The starting design is a 91-residue minibinder set against a rhodanese-related sulfurtransferase from Halarsenatibacter silvermanii. All structures and binding outcomes described here come from computation, not from measurement.

Target: MKVMAGGTPAWEAHEMPLFGTDATEAELAEDEVDRAIDSDEFTELHEEGAVVIDVRDQDEIDDSGLIENALHMPSGELADDPEAFIDELPEDETETIIVHCAAGVRARDAADDIAELGYEDVYYLDGRIIVHEDGSFSF

Starting design: QNFELIYEFRGITFVFPGFEEVFEKAKTPEEFVRGFLYKMDYMMDDAYRILKEKLPELSIEEAAEDMDEFFEFFKERERIMLEEFRKEKLQ

Modelled complex:
């Protein structure tokens, strides 16, 4: 049985990121603040009360779920206008924020966008995560 | 070379379209890797959705654990395609 993944590609709305840059993946890490955390660190920060931001598209959340009490901010909309989300973000810019998507790639860019709004303690999960309908998650 | 990403898993043939476009549009190996990973990020959730839909008897936990196989599949395909990209795009 054959199944075609992806419908009308959402990436037409987001375009391929950063075509034309001369940075390598490693050089991008060297040029930017390293906000990456692993699954153990994500779990620990979540248990400590960090604000979770899911940056997947709405249809992904509709299909799988949202971490209990998480905020939802699609990464493409964040990239287009991060200031549109200020009213949803914590008023305290020192609040710890942890960002995730499906496999960590969108979350990396989104964490930079959020930090540029003035948030001092922003991390992203550099890895795979599955969010369940009951608001729990696994790796 | 065929850049269709096709993965046989649990009796389902998963077809992940659009990675040939990443290969064709990227100008450097770094752009290829970033474009590949960006697309993979979306495809991981699609794979999970399809797995749950076509095999509803799998527990949610079992389906989530299966996602390691899809991640490894994509990482291996990235490695192979990057090697091909370097051969074709570097003189």

The binder's second strand pairs with the target's N-terminal strand, with Thr13 and Val15 making backbone hydrogen bonds to target Met1, Val3 and Ala5. Its second helix runs across the target's loop at residues 101 to 104 and the helix that follows. Along this stretch, binder Leu37, Tyr38 and Asp41 meet target Val105, and binder Arg34, Asp45 and Arg49 form salt bridges with target Asp109, Arg56 and Asp63, respectively. The binder's third helix lies near target Arg128, Ile130 and His132.

The first variant, V33I, performs on a par with the starting design in silico. Binder Val33, in the second helix, has no consistent contact with the target, while the longer isoleucine reaches target Ala23. The binder repositions and its Tyr42 meets target Asp57, but neither contact brings a net benefit, and valine stays.

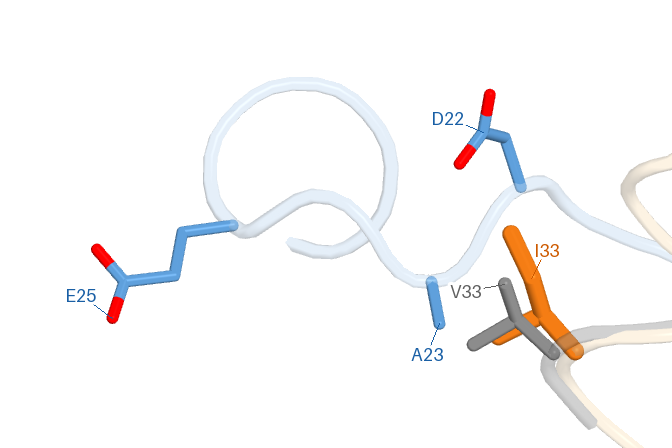
V33I near target Asp22, Ala23 and Glu25, with the old side chain in gray, the new one in orange and target residues in blue. Here and below, any dashes link polar atoms that lie close in one sampled model; some don't hold up in repeat predictions, and the text doesn't count them.

V15Y, in the pairing strand, also matches the starting design in silico. Tyrosine keeps valine's backbone hydrogen bonds to target Val3 and Ala5 and its packing against Met4. It adds contact with target Lys2, and binder Tyr42 picks up target Trp11. Pairing runs through the main chain, which may explain why either side chain serves. The substitution is not kept.

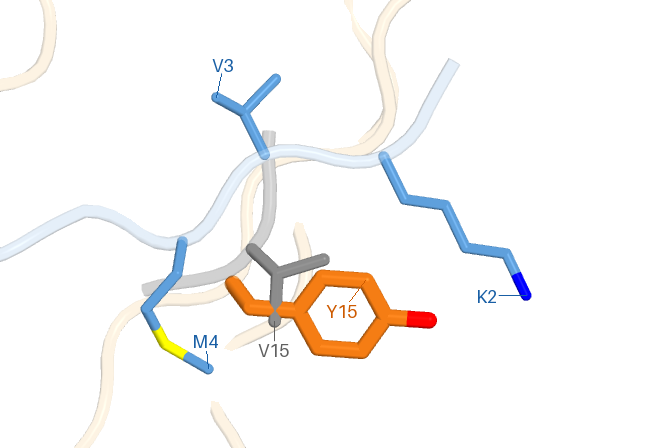
V15Y beside target Lys2, Val3 and Met4.

With D45S, in the second helix, the variant outperforms the starting design in silico. Binder Asp45 forms a salt bridge with target Arg56 and rests on Ala102, but it also presses its negative charge against target Glu60. Serine gives up the Arg56 and Ala102 contacts and hydrogen bonds to Glu60. Replacing repulsion with a small, neutral donor appears to be worth more than the lost salt bridge. This becomes the best design so far, and Ser45 is carried forward.

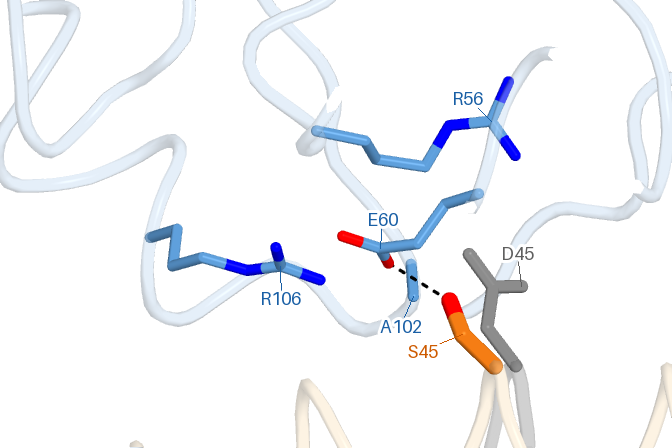
D45S among target Arg56, Glu60, Ala102 and Arg106.

At the same position, S45Y underperforms the best design so far in silico by a wide margin. Serine fits against target Glu60, whereas the tyrosine variant yields no reliable binding pose from which to read contacts. Both residues carry a hydroxyl, so the likely problem is size: a site that accommodates aspartate or serine may have no room for an aromatic ring. Ser45 remains.

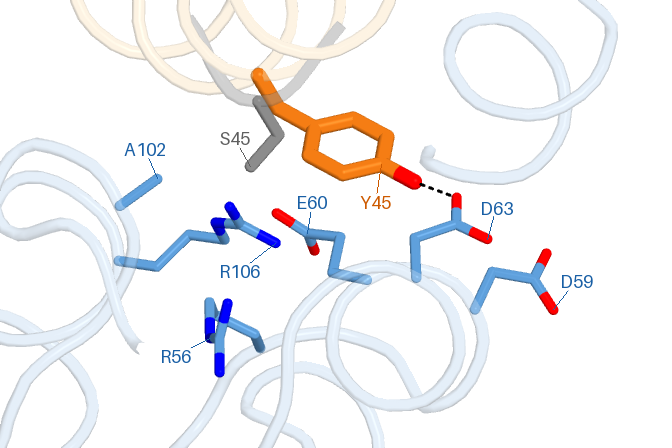
S45Y with target Arg56, Asp59, Glu60, Asp63, Ala102 and Arg106.

P17F, in the loop after the pairing strand, leaves in silico performance about where it was. Binder Pro17 touches target Met4. Phenylalanine extends that contact to Ala5 and Gly6 and, having the backbone NH that proline lacks, can hydrogen bond to the main chain of Ala5. Binder Met43 loses its own contact with Ala5, perhaps offsetting the gain. Proline is retained.

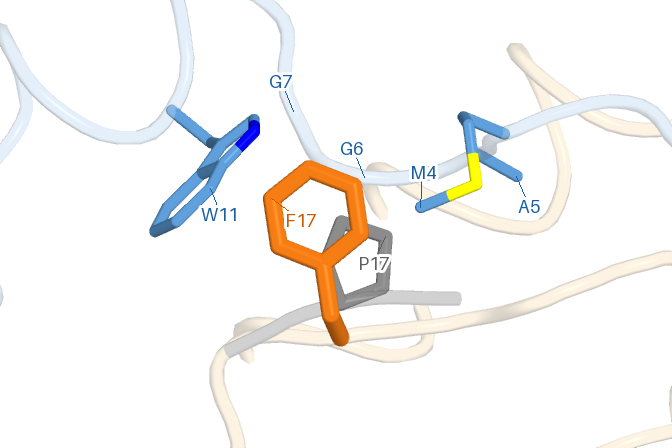
P17F alongside target Met4, Ala5, Gly6, Gly7 and Trp11.

The E30F variant holds level in silico with the best design so far. Binder Glu30, early in the second helix, has no lasting partner on the target. Phenylalanine leans on target Glu25, while binder Ile12 comes away from target Val3. An acidic side chain probably offers a hydrophobic ring little burial, and the substitution is dropped.

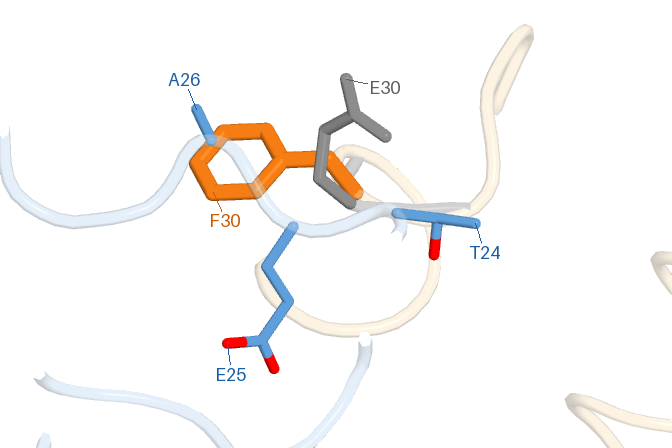
E30F near target Thr24, Glu25 and Ala26, with the old binder laid onto the new pose.

M40F makes no clear difference in silico. Binder Met40, in the second helix, only grazes target Ala103, whereas phenylalanine settles against both Ala103 and Phe19. The binding pose moves, bringing binder Tyr42 to target Asp57 but costing the contact of binder Ile12 with target Val3 and the hydrogen bond from binder Lys52 to the target Asp63 backbone. These changes may cancel, and Met40 stays.

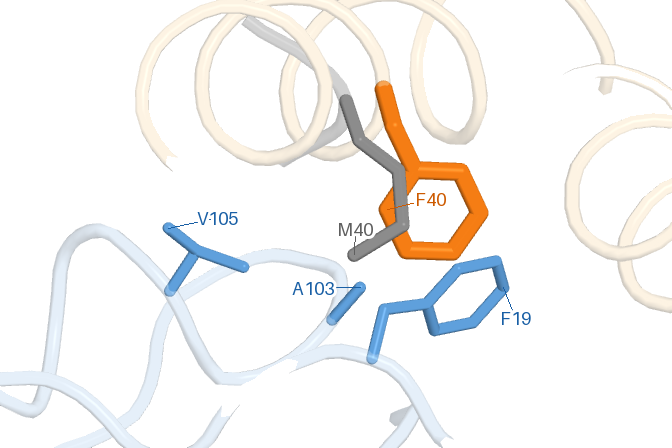
M40F with target Phe19, Ala103 and Val105.

For K54M, the in silico result is essentially unchanged. In the best design so far, binder Lys54 lies against target Met1 at the far end of the second helix, and methionine touches both Met1 and Val3. The hydrocarbon portion of lysine may already provide most of the useful packing, so lysine is kept.

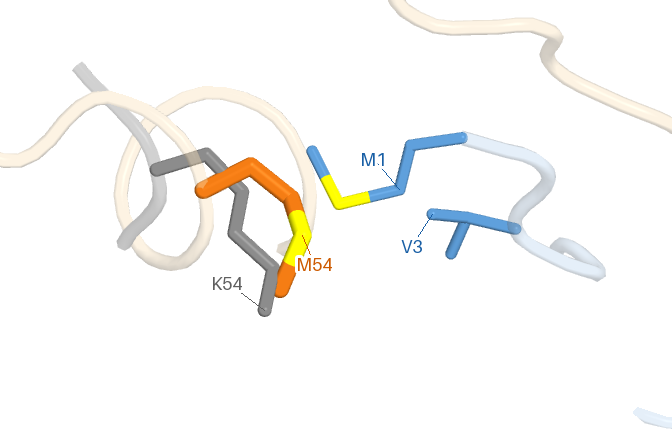
K54M next to target Met1 and Val3.

E30D performs much like the best design so far in silico. Where glutamate has no regular contact, the shorter aspartate just brushes target Thr24 and Ala26, and binder Arg34 no longer sits close to the like charge of target Arg108. With glutamate, aspartate and phenylalanine all comparable, position 30 seems peripheral. Glu30 stays.

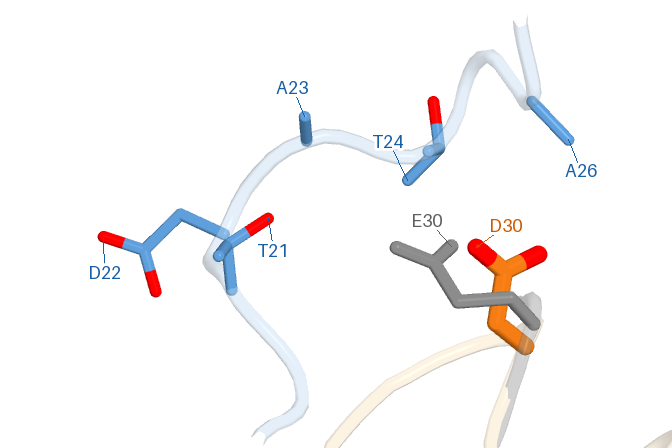
E30D near target residues Thr21 to Thr24 and Ala26.

D41Q, in the middle of the second helix, heavily underperforms the best design so far in silico. Binder Asp41 hydrogen bonds to the backbone of target Ala102, Ala103, Val105 and Arg106 and forms a salt bridge with Arg106. With glutamine, no dependable pose emerges. Backbone NH groups at the start of a helix, together with a nearby arginine, make a natural site for an anion. Glutamine is both neutral and longer, so lost charge, poor fit or both could be responsible. Asp41 is retained.

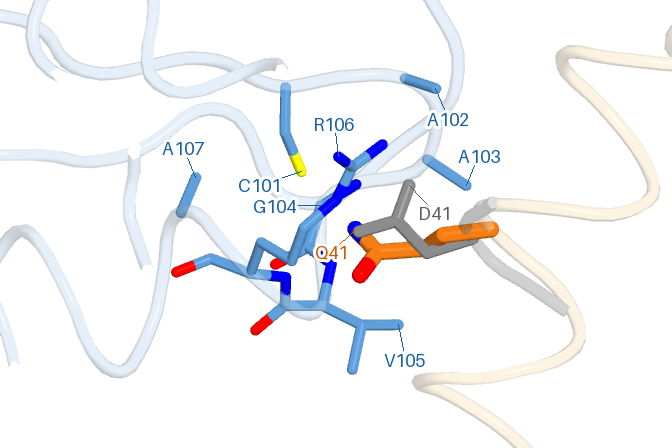
D41Q at target residues Cys101 to Ala107, with the variant laid onto the earlier design's pose.

Y38R comes out roughly even in silico. Binder Tyr38, in the same helix, lies against target Met16, Val105 and Arg106 and hydrogen bonds to Asp109, while arginine only skims the last three. The binder shifts so that its Val33 meets target Thr24 and its Leu37 and Met40 meet target Leu18. At the same time, binder Ile12 and Thr13 lose contacts with target Met1, Lys2 and Val3. The new packing may compensate for the losses, but tyrosine stays.

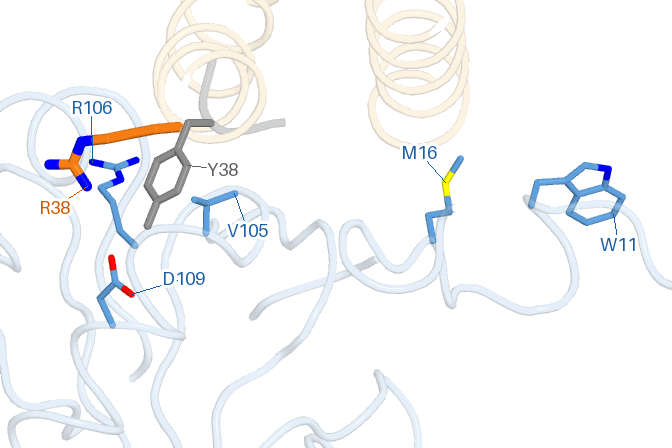
Y38R among target Trp11, Met16, Val105, Arg106 and Asp109.

In the pairing strand, T13W ties with the best design so far in silico. Tryptophan makes the same backbone hydrogen bonds to target Met1 and Val3 as threonine and likewise rests on Lys2, although binder Ile12 loses touch with Val3. The large ring finds no new partner and is not carried forward.

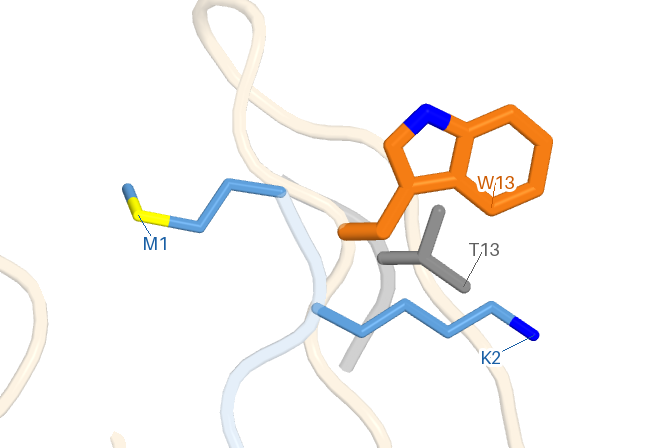
T13W beside target Met1 and Lys2.

The M43Q variant neither outperforms nor underperforms the best design so far in silico. Binder Met43, in the second helix, covers target Ala5 and Gly6, while the more polar glutamine makes no persistent contact. The pose changes, and binder Ile12 and Thr13 again lose contacts with the target's first three residues. The contacts do not explain why these losses cost so little. Met43 is kept.

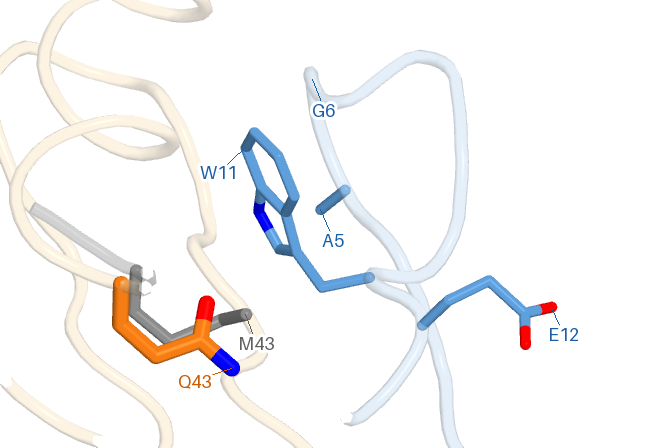
M43Q near target Ala5, Gly6, Trp11 and Glu12.

L37M gives a comparable result in silico. Leucine and methionine both reach from the second helix to target Val105, a patch that apparently accepts either hydrophobic shape. Elsewhere, binder Met40 meets target Ala103, binder Tyr42 meets target Trp11, and binder Arg34 parts from target Arg108. None of this amounts to an advantage, and Leu37 stays.

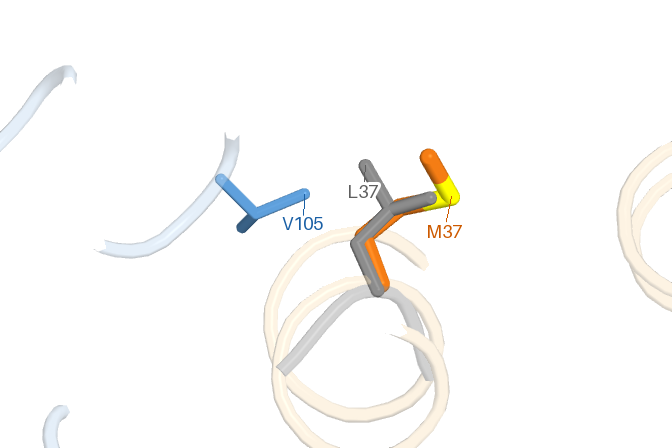
L37M against target Val105.

In the third helix, I60V keeps pace in silico with the best design so far. Both side chains touch target His132, suggesting that isoleucine's extra carbon contributes little here. The substitution is not adopted.

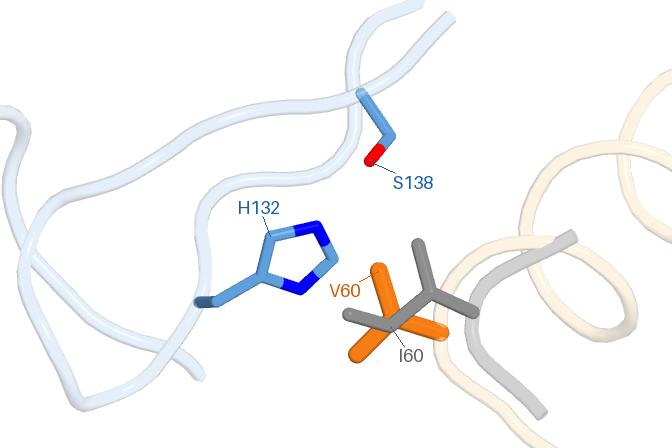
I60V with target His132 and Ser138.

A64S, one turn further along that helix, outperforms the best design so far in silico. Binder Ala64 makes only glancing contact with target Arg128 and Ile130. Serine hydrogen bonds to Arg128 through both backbone and side chain, and also to the backbone of target Phe139. Elsewhere, binder Arg34 trades its proximity to target Arg108 for packing on Met16, and binder Met43 leaves target Ala5. The gain probably comes from engaging polar groups that a methyl cannot satisfy. This variant, with serine at binder positions 45 and 64, is now the best design so far.

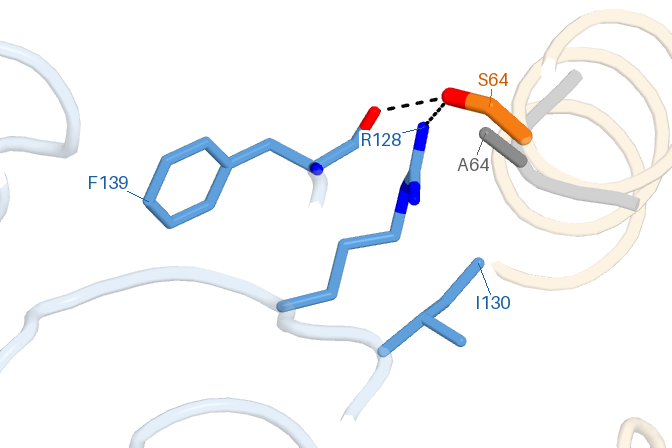
A64S with target Arg128, Ile130 and Phe139.

Y48L is about equal to that design in silico. Binder Tyr48, in the second helix, spans target Ser64 and Ile130, and leucine keeps only Ile130. As the pose adjusts, binder Met43 reaches target Trp11, and binder Arg34 leaves target Met16 and returns toward Arg108. Hydrophobic contact with Ile130 may be all this position needs, but Tyr48 is retained.

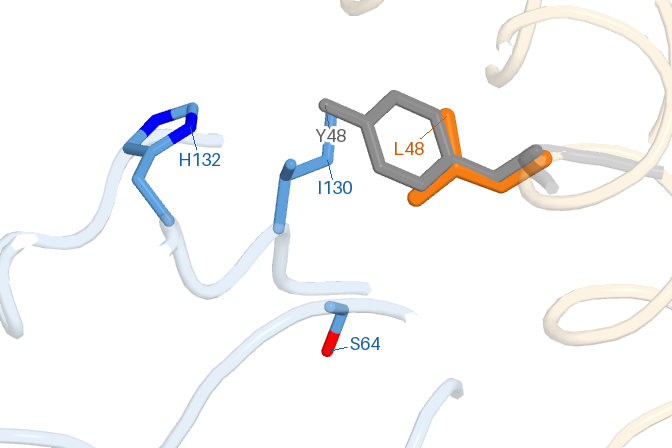
Y48L near target Ser64, Ile130 and His132.

On the binder's third helix, S64N outperforms the best design so far in silico. Asparagine preserves serine's hydrogen bonds to target Arg128 and the Phe139 backbone, adds one to target Ser138, and packs against all three residues. Binder Arg34 loses its contact with target Met16. The longer amide, which can both donate and accept hydrogen bonds, seems to fill this polar site more completely than either alanine or serine. Asn64 is kept.

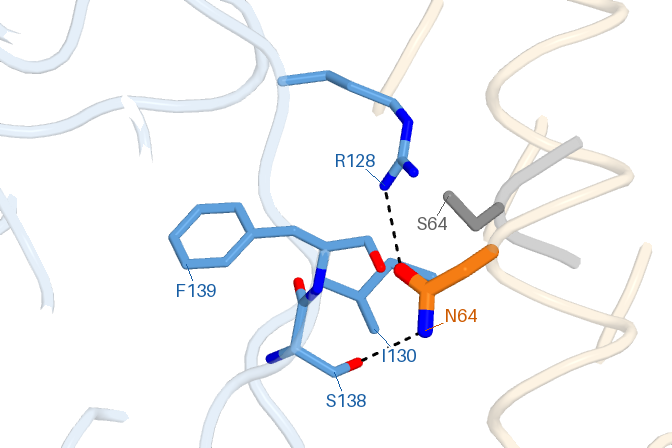
S64N with target Arg128, Ile130, Ser138 and Phe139.

This last variant is the best design overall. It differs from the start only by D45S and A64N, yet far outperforms it in silico, and its interface is predicted with confidence.

Final design: QNFELIYEFRGITFVFPGFEEVFEKAKTPEEFVRGFLYKMDYMMSDAYRILKEKLPELSIEEANEDMDEFFEFFKERERIMLEEFRKEKLQ

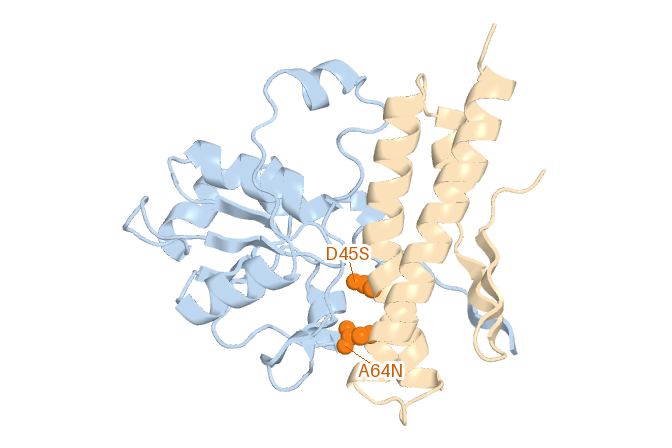
The final complex, with the target in pale blue, the binder in pale orange and the side chains that differ from the start as orange spheres.

For this target, the predictions favor well-fitted polar side chains at three binder positions. Position 41 favors aspartate, placed against the backbone of the target's Ala102 to Arg106 segment and paired with Arg106. Position 45 favors a small, neutral hydrogen bond donor such as serine, facing target Glu60. Position 64 favors a polar side chain, with asparagine the best of those tried, to engage target Arg128, Ser138 and Phe139.

Around these positions, the modelled interface rests on strand pairing through binder residues 13 and 15, where large aromatics are tolerated, and on hydrophobic contact from positions 37, 48 and 60 to target Val105, Ile130 and His132, respectively. Salt bridges from binder Arg34, Arg49, Lys52 and Asp68 are also present, though no variant tests them. The predictions argue against glutamine in place of Asp41 and against either a bulky ring or a negative charge at position 45. They give no reason to add hydrophobic bulk at positions 17, 30, 33 or 40, where new contacts leave predicted binding about the same.